Mutating a helical minibinder against an endonuclease domain

The site on this endonuclease domain-containing protein poses a problem of mixed chemistry. Aromatic and aliphatic side chains, spread over helices, strands and loops, lie close to arginines, histidines and a lysine. A binder has to cover the nonpolar surface without leaving the nearby polar groups buried and unpaired.

Target sequence: MASNEFGAATARESTHNRARRLRRGMTHPERLLWSVLRNRGLGGLKFRRQCPIGSYVVDFYCHERRLVVEVDGESHEGQEKKDARRQEFLQEFGYQVFRVTNDEVLSNLEGVALGIAKAAGVMV

Starting binder, 88 residues: SERERRKKRLKREYERALKQYQPAWVRIEDLVDNLEDKIARIRAAGGGGEGEREIRRATARFKREVEENTAKMEQAQIDMAEAKRKAQ

In silico complex, binder last:
């Protein structure tokens, strides 16, 4: 009753609430990278998870730099074309895209973090 | 050509809506983080009756600002869909 005052259905259907639900399902490589990015841990920049941009939801986003960071699994033929369209859309609308693989995050987290810092134009 | 000008106009409509959407989303994320931080600080300081009242006031303001920014996001999504539909 009180929880239904006016916002419950709108809050459930909002893009914000959908993004929050997706954050609960992060993969292990994504959680590992988030441990570096969270709490302004990389160059003092604020990263946010599962940011909706147009019809896409990106893994990590820094608004100060308009920087999208994507953690991708193994590529397959159909996925390659879909990834290309996604990246073209983001770049067309002014977003910088930094893509890494699961394996790169798992095997070289420090190198991934340095690459993101370089893409964002910050010292580490 | 007129077709090229129409395409550019519709792309600008879409871009305008996207640029309204993003700041509203960012603001909502900040509102969530700020409220969570405030609640954590009050409870770490021992809370109490005054702490609980402050949490309630902050939560009420939070709800209002979330509603305002959610409305901006929803309108921007409508505008983006309309621009995309016109471009077809």
């Amino acid at each position: 009753m009180a929880s239904n005052e006016f916002g419950a259905a709108t809050a459930r259907e909002s893009t914000h609430n959908r993004a929050r639900r997706l954050r609960r399902g992060m993969t292990h490589p994504e959680r590992l990278l988030w441990s570096v990015l969270r709490n302004r841990g990389l160059g003092g920049l604020k990263f946010r998870r599962q940011c909706p941009i147009g019809s896409y939801v990106v893994d990590f986003y820094c608004h100060e730099r308009r920087l999208v960071v994507e953690v991708d699994g193994e590529s397959h033929e159909g996925q390659e074309k879909k990834d290309a369209r996604r990246q073209e859309f983001l770049q067309e609308f002014g977003y910088q895209v930094f893509r890494v693989t699961n394996d790169e995050v798992l095997s070289n987290l420090e190198g991934v973090a340095l690459g993101i810092a370089k893409a964002a134009g910050v010292m580490v | 050509s007129e077709r090229e000008r129409r395409k550019k106009r519709l792309k600008r409509e879409y871009e305008r809506a996207l640029k309204q959407y993003q700041p509203a989303w960012v603001r909502i994320e900040d509102l969530v983080d700020n409220l969570e931080d405030k609640i954590a600080r009050i409870r770490a300081a021992g809370g109490g009756g005054e702490g609980e009242r402050e949490i309630r006031r902050a939560t009420a303001r939070f709800k209002r600002e979330v509603e305002e920014n959610t409305a901006k996001m929803e309108q921007a999504q409508i505008d983006m869909a309309e621009a995309k539909r016109k471009a077809q």

The starting design meets the target almost entirely through its first helix. Structures and effects on binding all come from structure prediction, so they are presumably fair estimates but are not measurements. Each mutant is built on and compared with the template, the best design so far.

Mutant 1. Threonine 59 to glutamate, on the binder's second helix, replaces a residue that has no steady contact with the target. Predicted affinity is essentially unchanged, and the template stays. Glu59 also makes no lasting contact, which probably explains why the added charge matters little. Elsewhere, binder Trp25 gains packing against target Gln50.

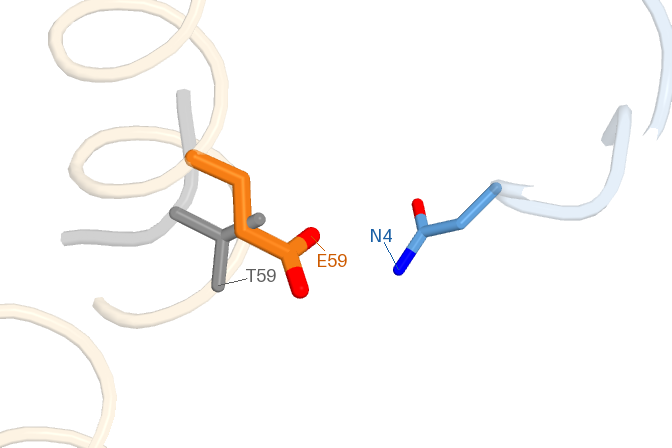
Threonine 59 to glutamate with target Asn4; in the close-ups the old side chain is gray, the new one orange and the target's residues blue. Only one of the repeated predictions is pictured each time, with dashes for its possible hydrogen bonds; the discussion ignores those that don't recur across predictions.

Mutant 2. Proline 23 to threonine falls within the first helix, where the proline has no steady target contact. The modelled interface improves greatly, and this mutant becomes the template. Thr23 only grazes target His63, but its neighbours rearrange: binder Leu18 trades target Phe93 for Phe89 and Tyr95, and binder Lys19 hydrogen-bonds to the backbone of Phe93. Proline lacks the amide hydrogen that a helix uses for its own hydrogen bonds, so removing it plausibly lets the binding helix sit better.

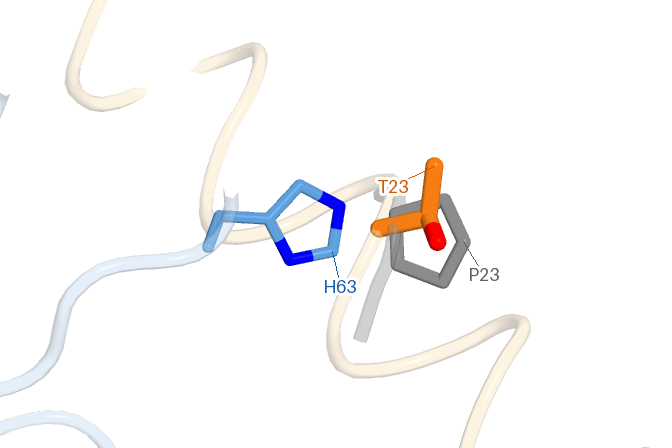
Proline 23 to threonine, with target His63.

Mutant 3. Lysine 63 to aspartate reverses a charge on the second helix, at a position with no regular target partner. The mutation is expected neither to help nor to hurt, and is not kept. The pose shifts and Asp63 brushes target Arg12, apparently too lightly for the opposite charges to count.

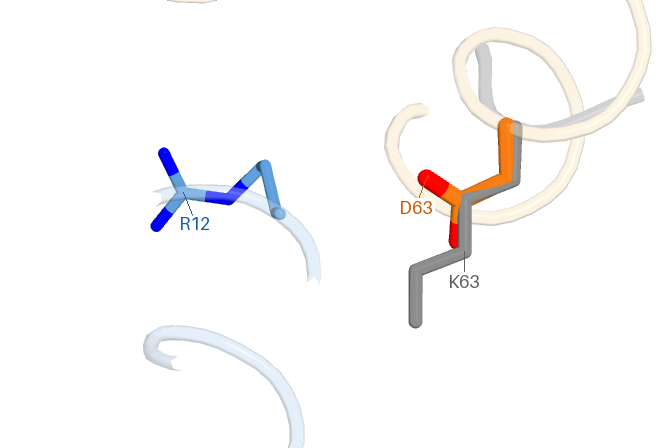
Lysine 63 to aspartate, with target Arg12 and the old binder laid onto the new pose.

Mutant 4. Tyrosine 21 to aspartate is combined with methionine 73 to phenylalanine. Tyr21, on the first helix, rests against target Pro52, and Met73, on the second, against target Thr15. The pair is expected to reduce affinity and is dropped. Asp21 only skims target Pro52 and Gly54, while Phe73 only skims Thr15 and Pro52. Losing an aromatic ring against proline is a plausible cost, but both positions lose packing and either could be responsible.

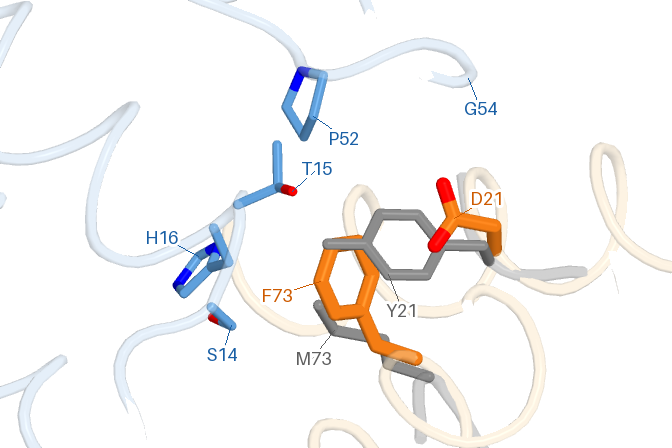
Tyrosine 21 to aspartate and methionine 73 to phenylalanine, with target Thr15, Pro52 and Gly54 among the residues drawn.

Mutant 5. Tryptophan 25 to methionine alters a first-helix residue that lies across the target strand bearing Arg48, Gln50, Cys51 and Pro52. The mutant is predicted to bind much more weakly and is set aside. No reliable pose emerges, so there are no new contacts to read. A slender, flexible methionine probably cannot cover the surface spanned by the flat indole ring.

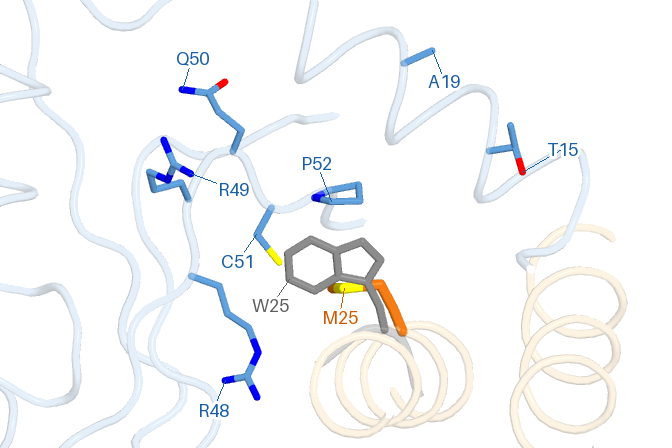
Tryptophan 25 to methionine, with the target stretch from Arg48 to Pro52.

Mutant 6. Tyrosine 14 to leucine comes with valine 26 to glutamine, both on the first helix. Tyr14 sits against target Phe89 and Phe93, and Val26 against target Arg48 and His63. The modelled interface deteriorates sharply, and the template stands. The binder can no longer be placed with confidence. One mutation removes an aromatic ring and the other makes a nonpolar contact polar, but their effects cannot be separated.

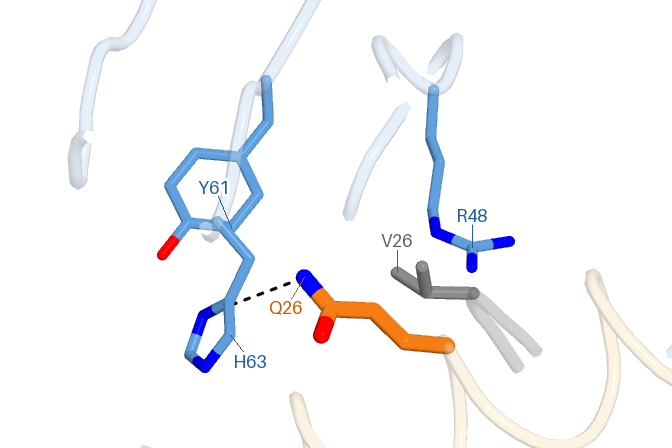
Valine 26 to glutamine, with target Arg48, Tyr61 and His63.

Mutant 7. Glutamate 29 to phenylalanine is paired with threonine 70 to valine. On the first helix, Glu29 forms a salt bridge with target Arg23, hydrogen-bonds to His16 and leans on Arg48; on the second, Thr70 touches target Arg12. Together the mutations are expected to hurt, and neither is kept. In a shifted pose, Phe29 lies against target Lys46 and Arg48, and Val70 has no steady contact. A ring may suit this basic patch less well than a carboxylate, though the loss at position 70 could also contribute.

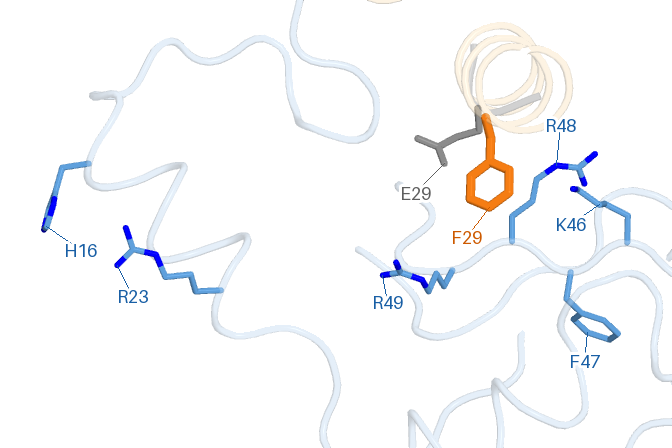
Glutamate 29 to phenylalanine, with target His16, Arg23, Lys46 and Arg48.

Mutant 8. Glutamine 22 to asparagine accompanies glutamate 74 to tyrosine. Gln22, on the first helix, packs against target Cys51, Ile53, Tyr61 and Tyr95 and hydrogen-bonds to both tyrosines; Glu74, on the second, has no steady partner. Weaker binding is predicted, so the template is unchanged. The pose moves, and Asn22 keeps both hydrogen bonds and adds one to target His63, but loses Cys51 and Ile53. Tyr74 stays unengaged. The lost packing may outweigh the extra hydrogen bond, although this pair does not isolate position 22.

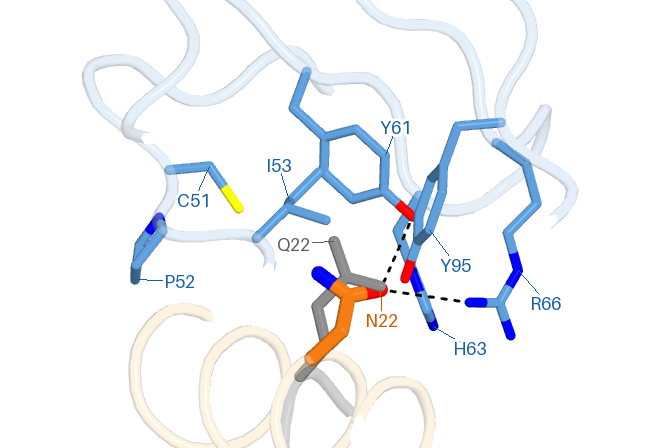
Glutamine 22 to asparagine, with target Cys51, Ile53, Tyr61, His63 and Tyr95.

Mutant 9. Tryptophan 25 to leucine puts a branched aliphatic group where the indole covers target Arg48, Gln50, Cys51 and Pro52. This is expected to reduce affinity severely and is not carried forward. As with methionine, the prediction settles on no trustworthy pose. Hydrophobicity alone seems insufficient here, and the breadth of the ring is probably what matters.

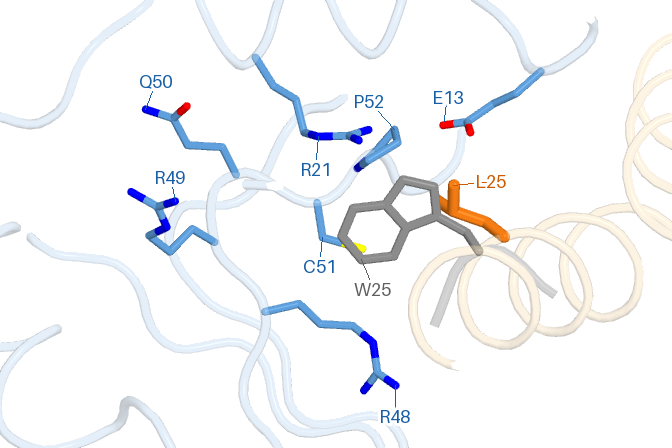
Tryptophan 25 to leucine, with target residues including Arg48, Gln50, Cys51 and Pro52.

Mutant 10. Aspartate 30 to glutamate lengthens a first-helix side chain that forms a salt bridge with target Arg48. The modelled interface deteriorates, and aspartate stays. The pose shifts, Glu30 makes only glancing contact with Arg48, and binder Val26 loses its packing on the same arginine. Since the charge is unchanged, the extra methylene probably spoils the geometry of the pair.

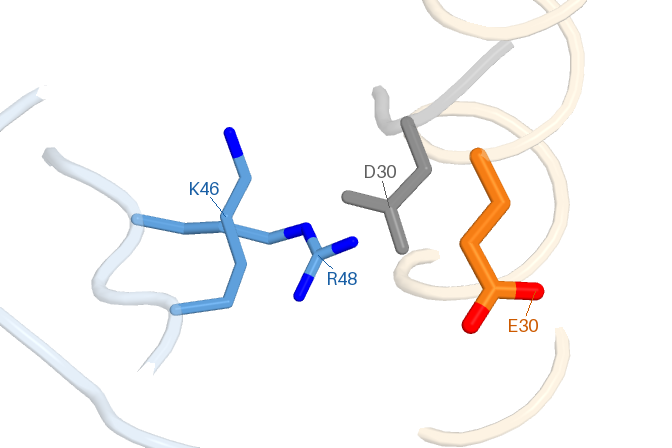
Aspartate 30 to glutamate, with target Lys46 and Arg48.

Mutant 11. Tyrosine 14 to isoleucine, made alone, replaces the ring that touches target Phe89 and Phe93. The mutant is predicted to bind more weakly and is dropped. Ile14 reaches only Phe93, and binder Leu18 and Lys19 both lose target Tyr95. A shorter aliphatic side chain seems unable to span both phenylalanines, a reading that also fits the leucine in mutant 6.

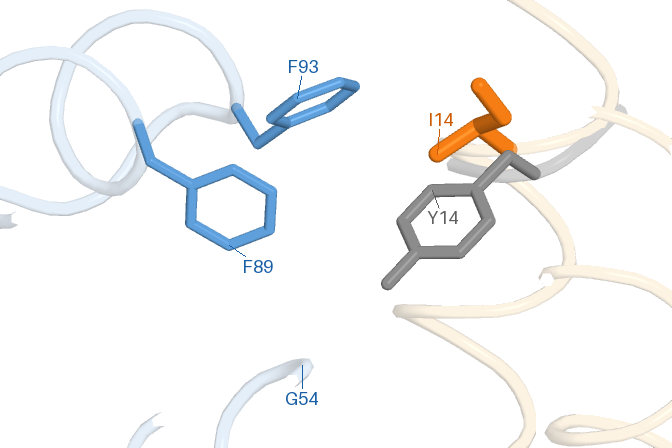
Tyrosine 14 to isoleucine, with target Gly54, Phe89 and Phe93.

Mutant 12. Valine 66 to isoleucine enlarges a second-helix residue with no lasting target contact. Expected affinity stays about level, and the template is retained. Ile66 finds no partner either. In the shifted pose, binder Lys19 loses target Phe93 and Tyr95, and binder Glu29 loses its salt bridge to target Arg23, suggesting that these contacts are not indispensable.

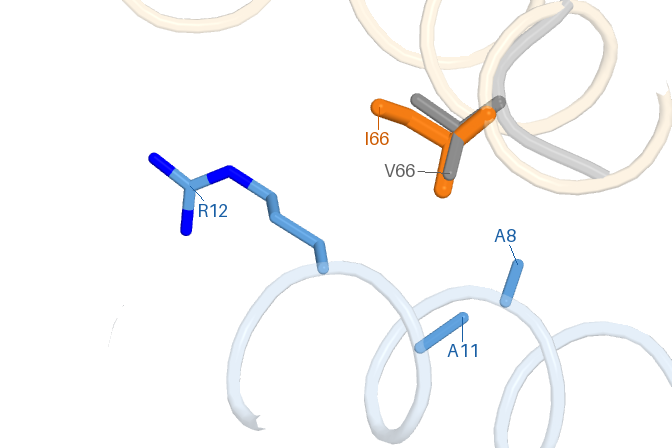
Valine 66 to isoleucine, with target Ala8, Ala11 and Arg12 and the old binder laid onto the new pose.

Mutant 13. Leucine 18 to isoleucine moves a branch point in the first-helix residue that nestles against target Ile53, Phe89 and Tyr95. The mutation is expected to hurt badly, and leucine remains. The binder shifts, with Ile18 touching target Gly54 and Phe89 but neither Ile53 nor Tyr95. A new salt bridge from binder Asp30 to target Lys46 does not compensate. The two side chains are isomers, so shape is the likely cause: branching next to the backbone seems to fit this spot poorly.

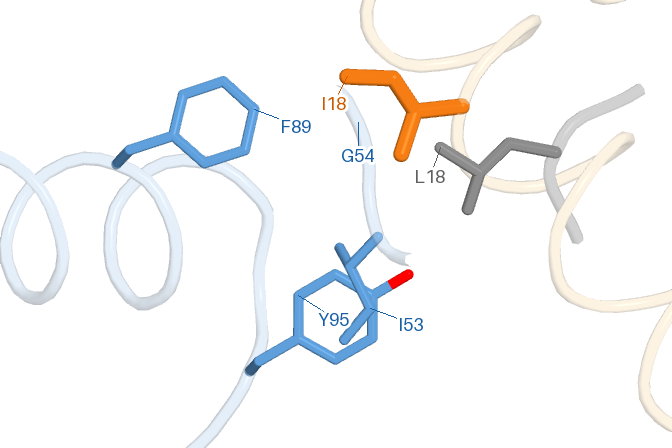
Leucine 18 to isoleucine, with target Ile53, Gly54, Phe89 and Tyr95.

Mutant 14. Leucine 18 to isoleucine is now joined by glutamate 29 to glutamine. In the template, Leu18 contacts target Ile53, Phe89 and Tyr95, and Glu29 contacts target His16, Arg23 and Arg48. Much weaker binding is predicted, and both mutations are discarded. In an altered pose, Ile18 touches Ile53, Gly54 and Phe89, while Gln29 keeps only a hydrogen bond to Arg23. Binder Tyr14 also loses target Phe89. Isoleucine alone already gives a large predicted loss, so little can be concluded about the glutamine.

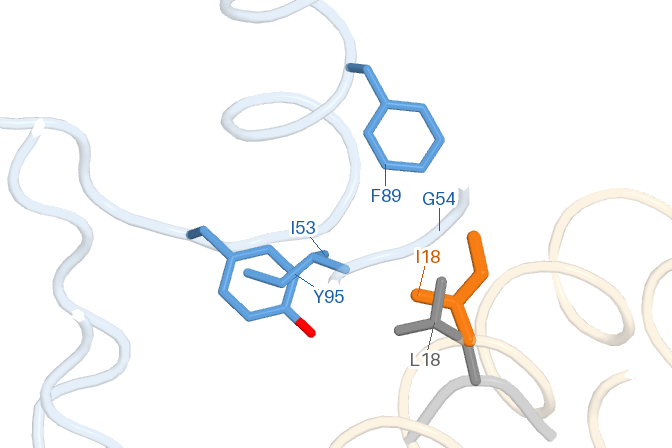
Leucine 18 to isoleucine in the double mutant, with target Ile53, Gly54, Phe89 and Tyr95.

Mutant 15. Glutamate 15 to glycine is combined with threonine 59 to glutamate. Glu15, on the first helix, lies against target Phe93, while Thr59 has no steady contact. The pair is expected to enhance affinity, and both mutations enter the template. The pose shifts: Gly15 hardly touches Phe93, binder Leu18 moves from target Phe89 to Phe93, and binder Lys19 loses Phe93 and Tyr95. Glu59 remains unengaged and made little difference on the starting design, which points tentatively to the glycine. Removing a carboxylate beside a phenyl ring may allow a better fit, though the contacts give no clear explanation.

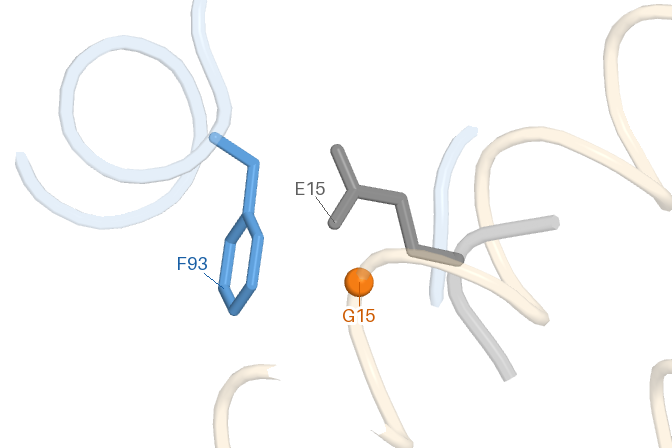
Glutamate 15 to glycine, with target Phe93.

Mutant 16. Valine 32 to glutamate adds a charge to the first helix, where the valine has no regular target partner. The modelled interface is about as good as before, and the mutation is not adopted. With a shift in pose, Glu32 forms a salt bridge to target Arg20. Such a pair may recover little more than the cost of taking both charges away from water.

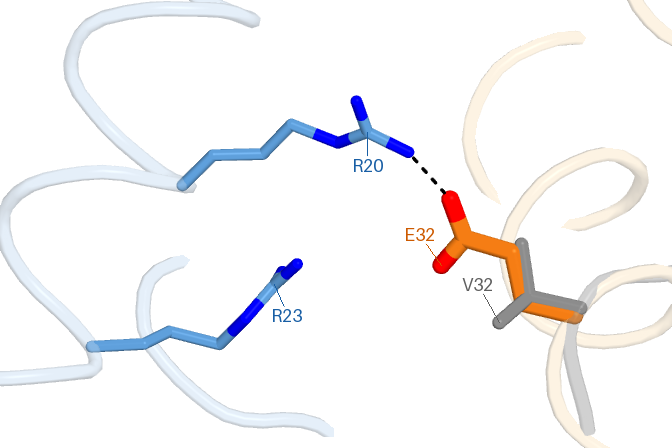
Valine 32 to glutamate, with target Arg20 and Arg23 and the old binder laid onto the new pose.

Mutant 17. Glutamine 22 to valine replaces the amide that hydrogen-bonds to target Tyr61 and Tyr95 and also touches Cys51 and Ile53. This mutant is predicted to bind more tightly and becomes the template. In the adjusted pose, Val22 packs against Ile53 and Tyr61, binder Val26 gains Tyr61, and binder Leu18 regains target Phe89. Asparagine kept the hydrogen bonds but lost Ile53, and valine does the opposite, so close nonpolar packing appears to be worth more at this position.

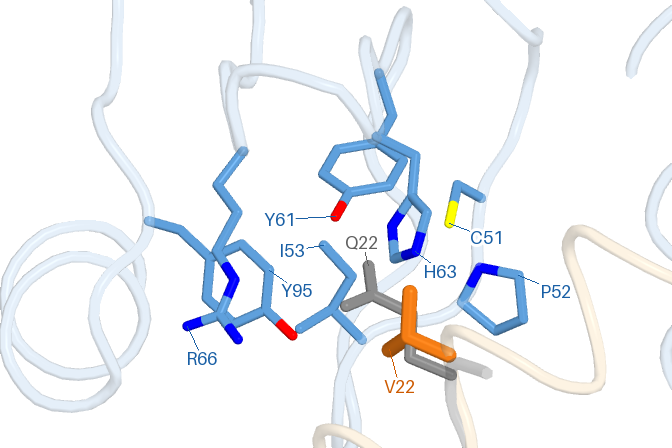
Glutamine 22 to valine, with target Ile53, Tyr61, Tyr95 and their neighbours.

Mutant 18. Alanine 17 to leucine adds bulk at a first-helix position that makes no steady target contact. No real change in affinity is expected, and the template stays. Leu17 likewise finds no partner, so its extra surface probably goes unused, although binder Glu29 gains packing on target Arg48.

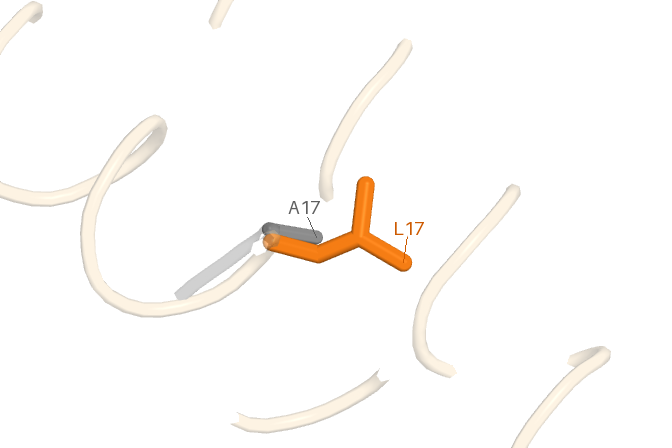
Alanine 17 to leucine, with no target residue close enough to be drawn.

The best design overall is mutant 17, which carries proline 23 to threonine, glutamate 15 to glycine, threonine 59 to glutamate and glutamine 22 to valine. It is predicted to bind much more tightly than the starting design, with a confidently modelled interface.

Final binder: SERERRKKRLKREYGRALKQYVTAWVRIEDLVDNLEDKIARIRAAGGGGEGEREIRRAEARFKREVEENTAKMEQAQIDMAEAKRKAQ

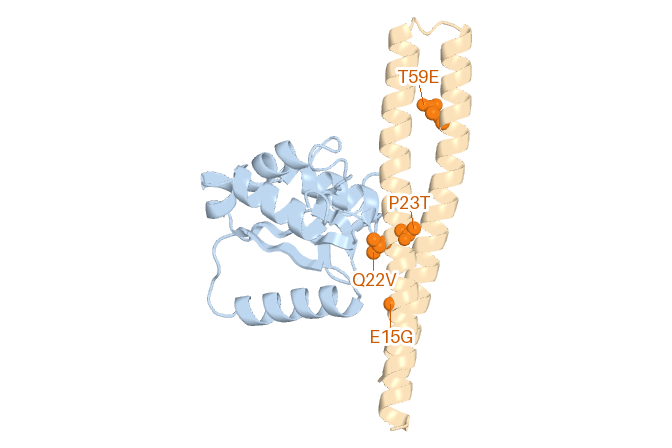
The whole final complex, with the target pale blue, the binder pale orange and the side chains that differ from the start as orange spheres.

For this target, the predictions favor a proline-free binding helix with a closely fitted nonpolar face. On the binder, that means tryptophan at 25 across the target strand from Arg48 to Pro52, leucine at 18 against target Ile53, Phe89 and Phe93, and tyrosine at 14 spanning both phenylalanines. Position 22 favors a compact nonpolar side chain against target Ile53 and Tyr61, and threonine at 23 ends up hydrogen-bonded to target His63. Binder Tyr21, Val26, Met73 and Gly15 also belong to the favored design, though each was tested only in a double mutant.

Further along the helix, the predictions favor acids facing the target's basic patch: binder Asp30 with Arg48 and, less firmly established, Glu29 with Arg23 and Asp33 with Lys46. They argue against aliphatic replacements at 14 or 25, isoleucine at 18 and a longer acid at 30. Extra charge or bulk at positions that do not already touch the target brings little predicted gain, even where a new salt bridge forms.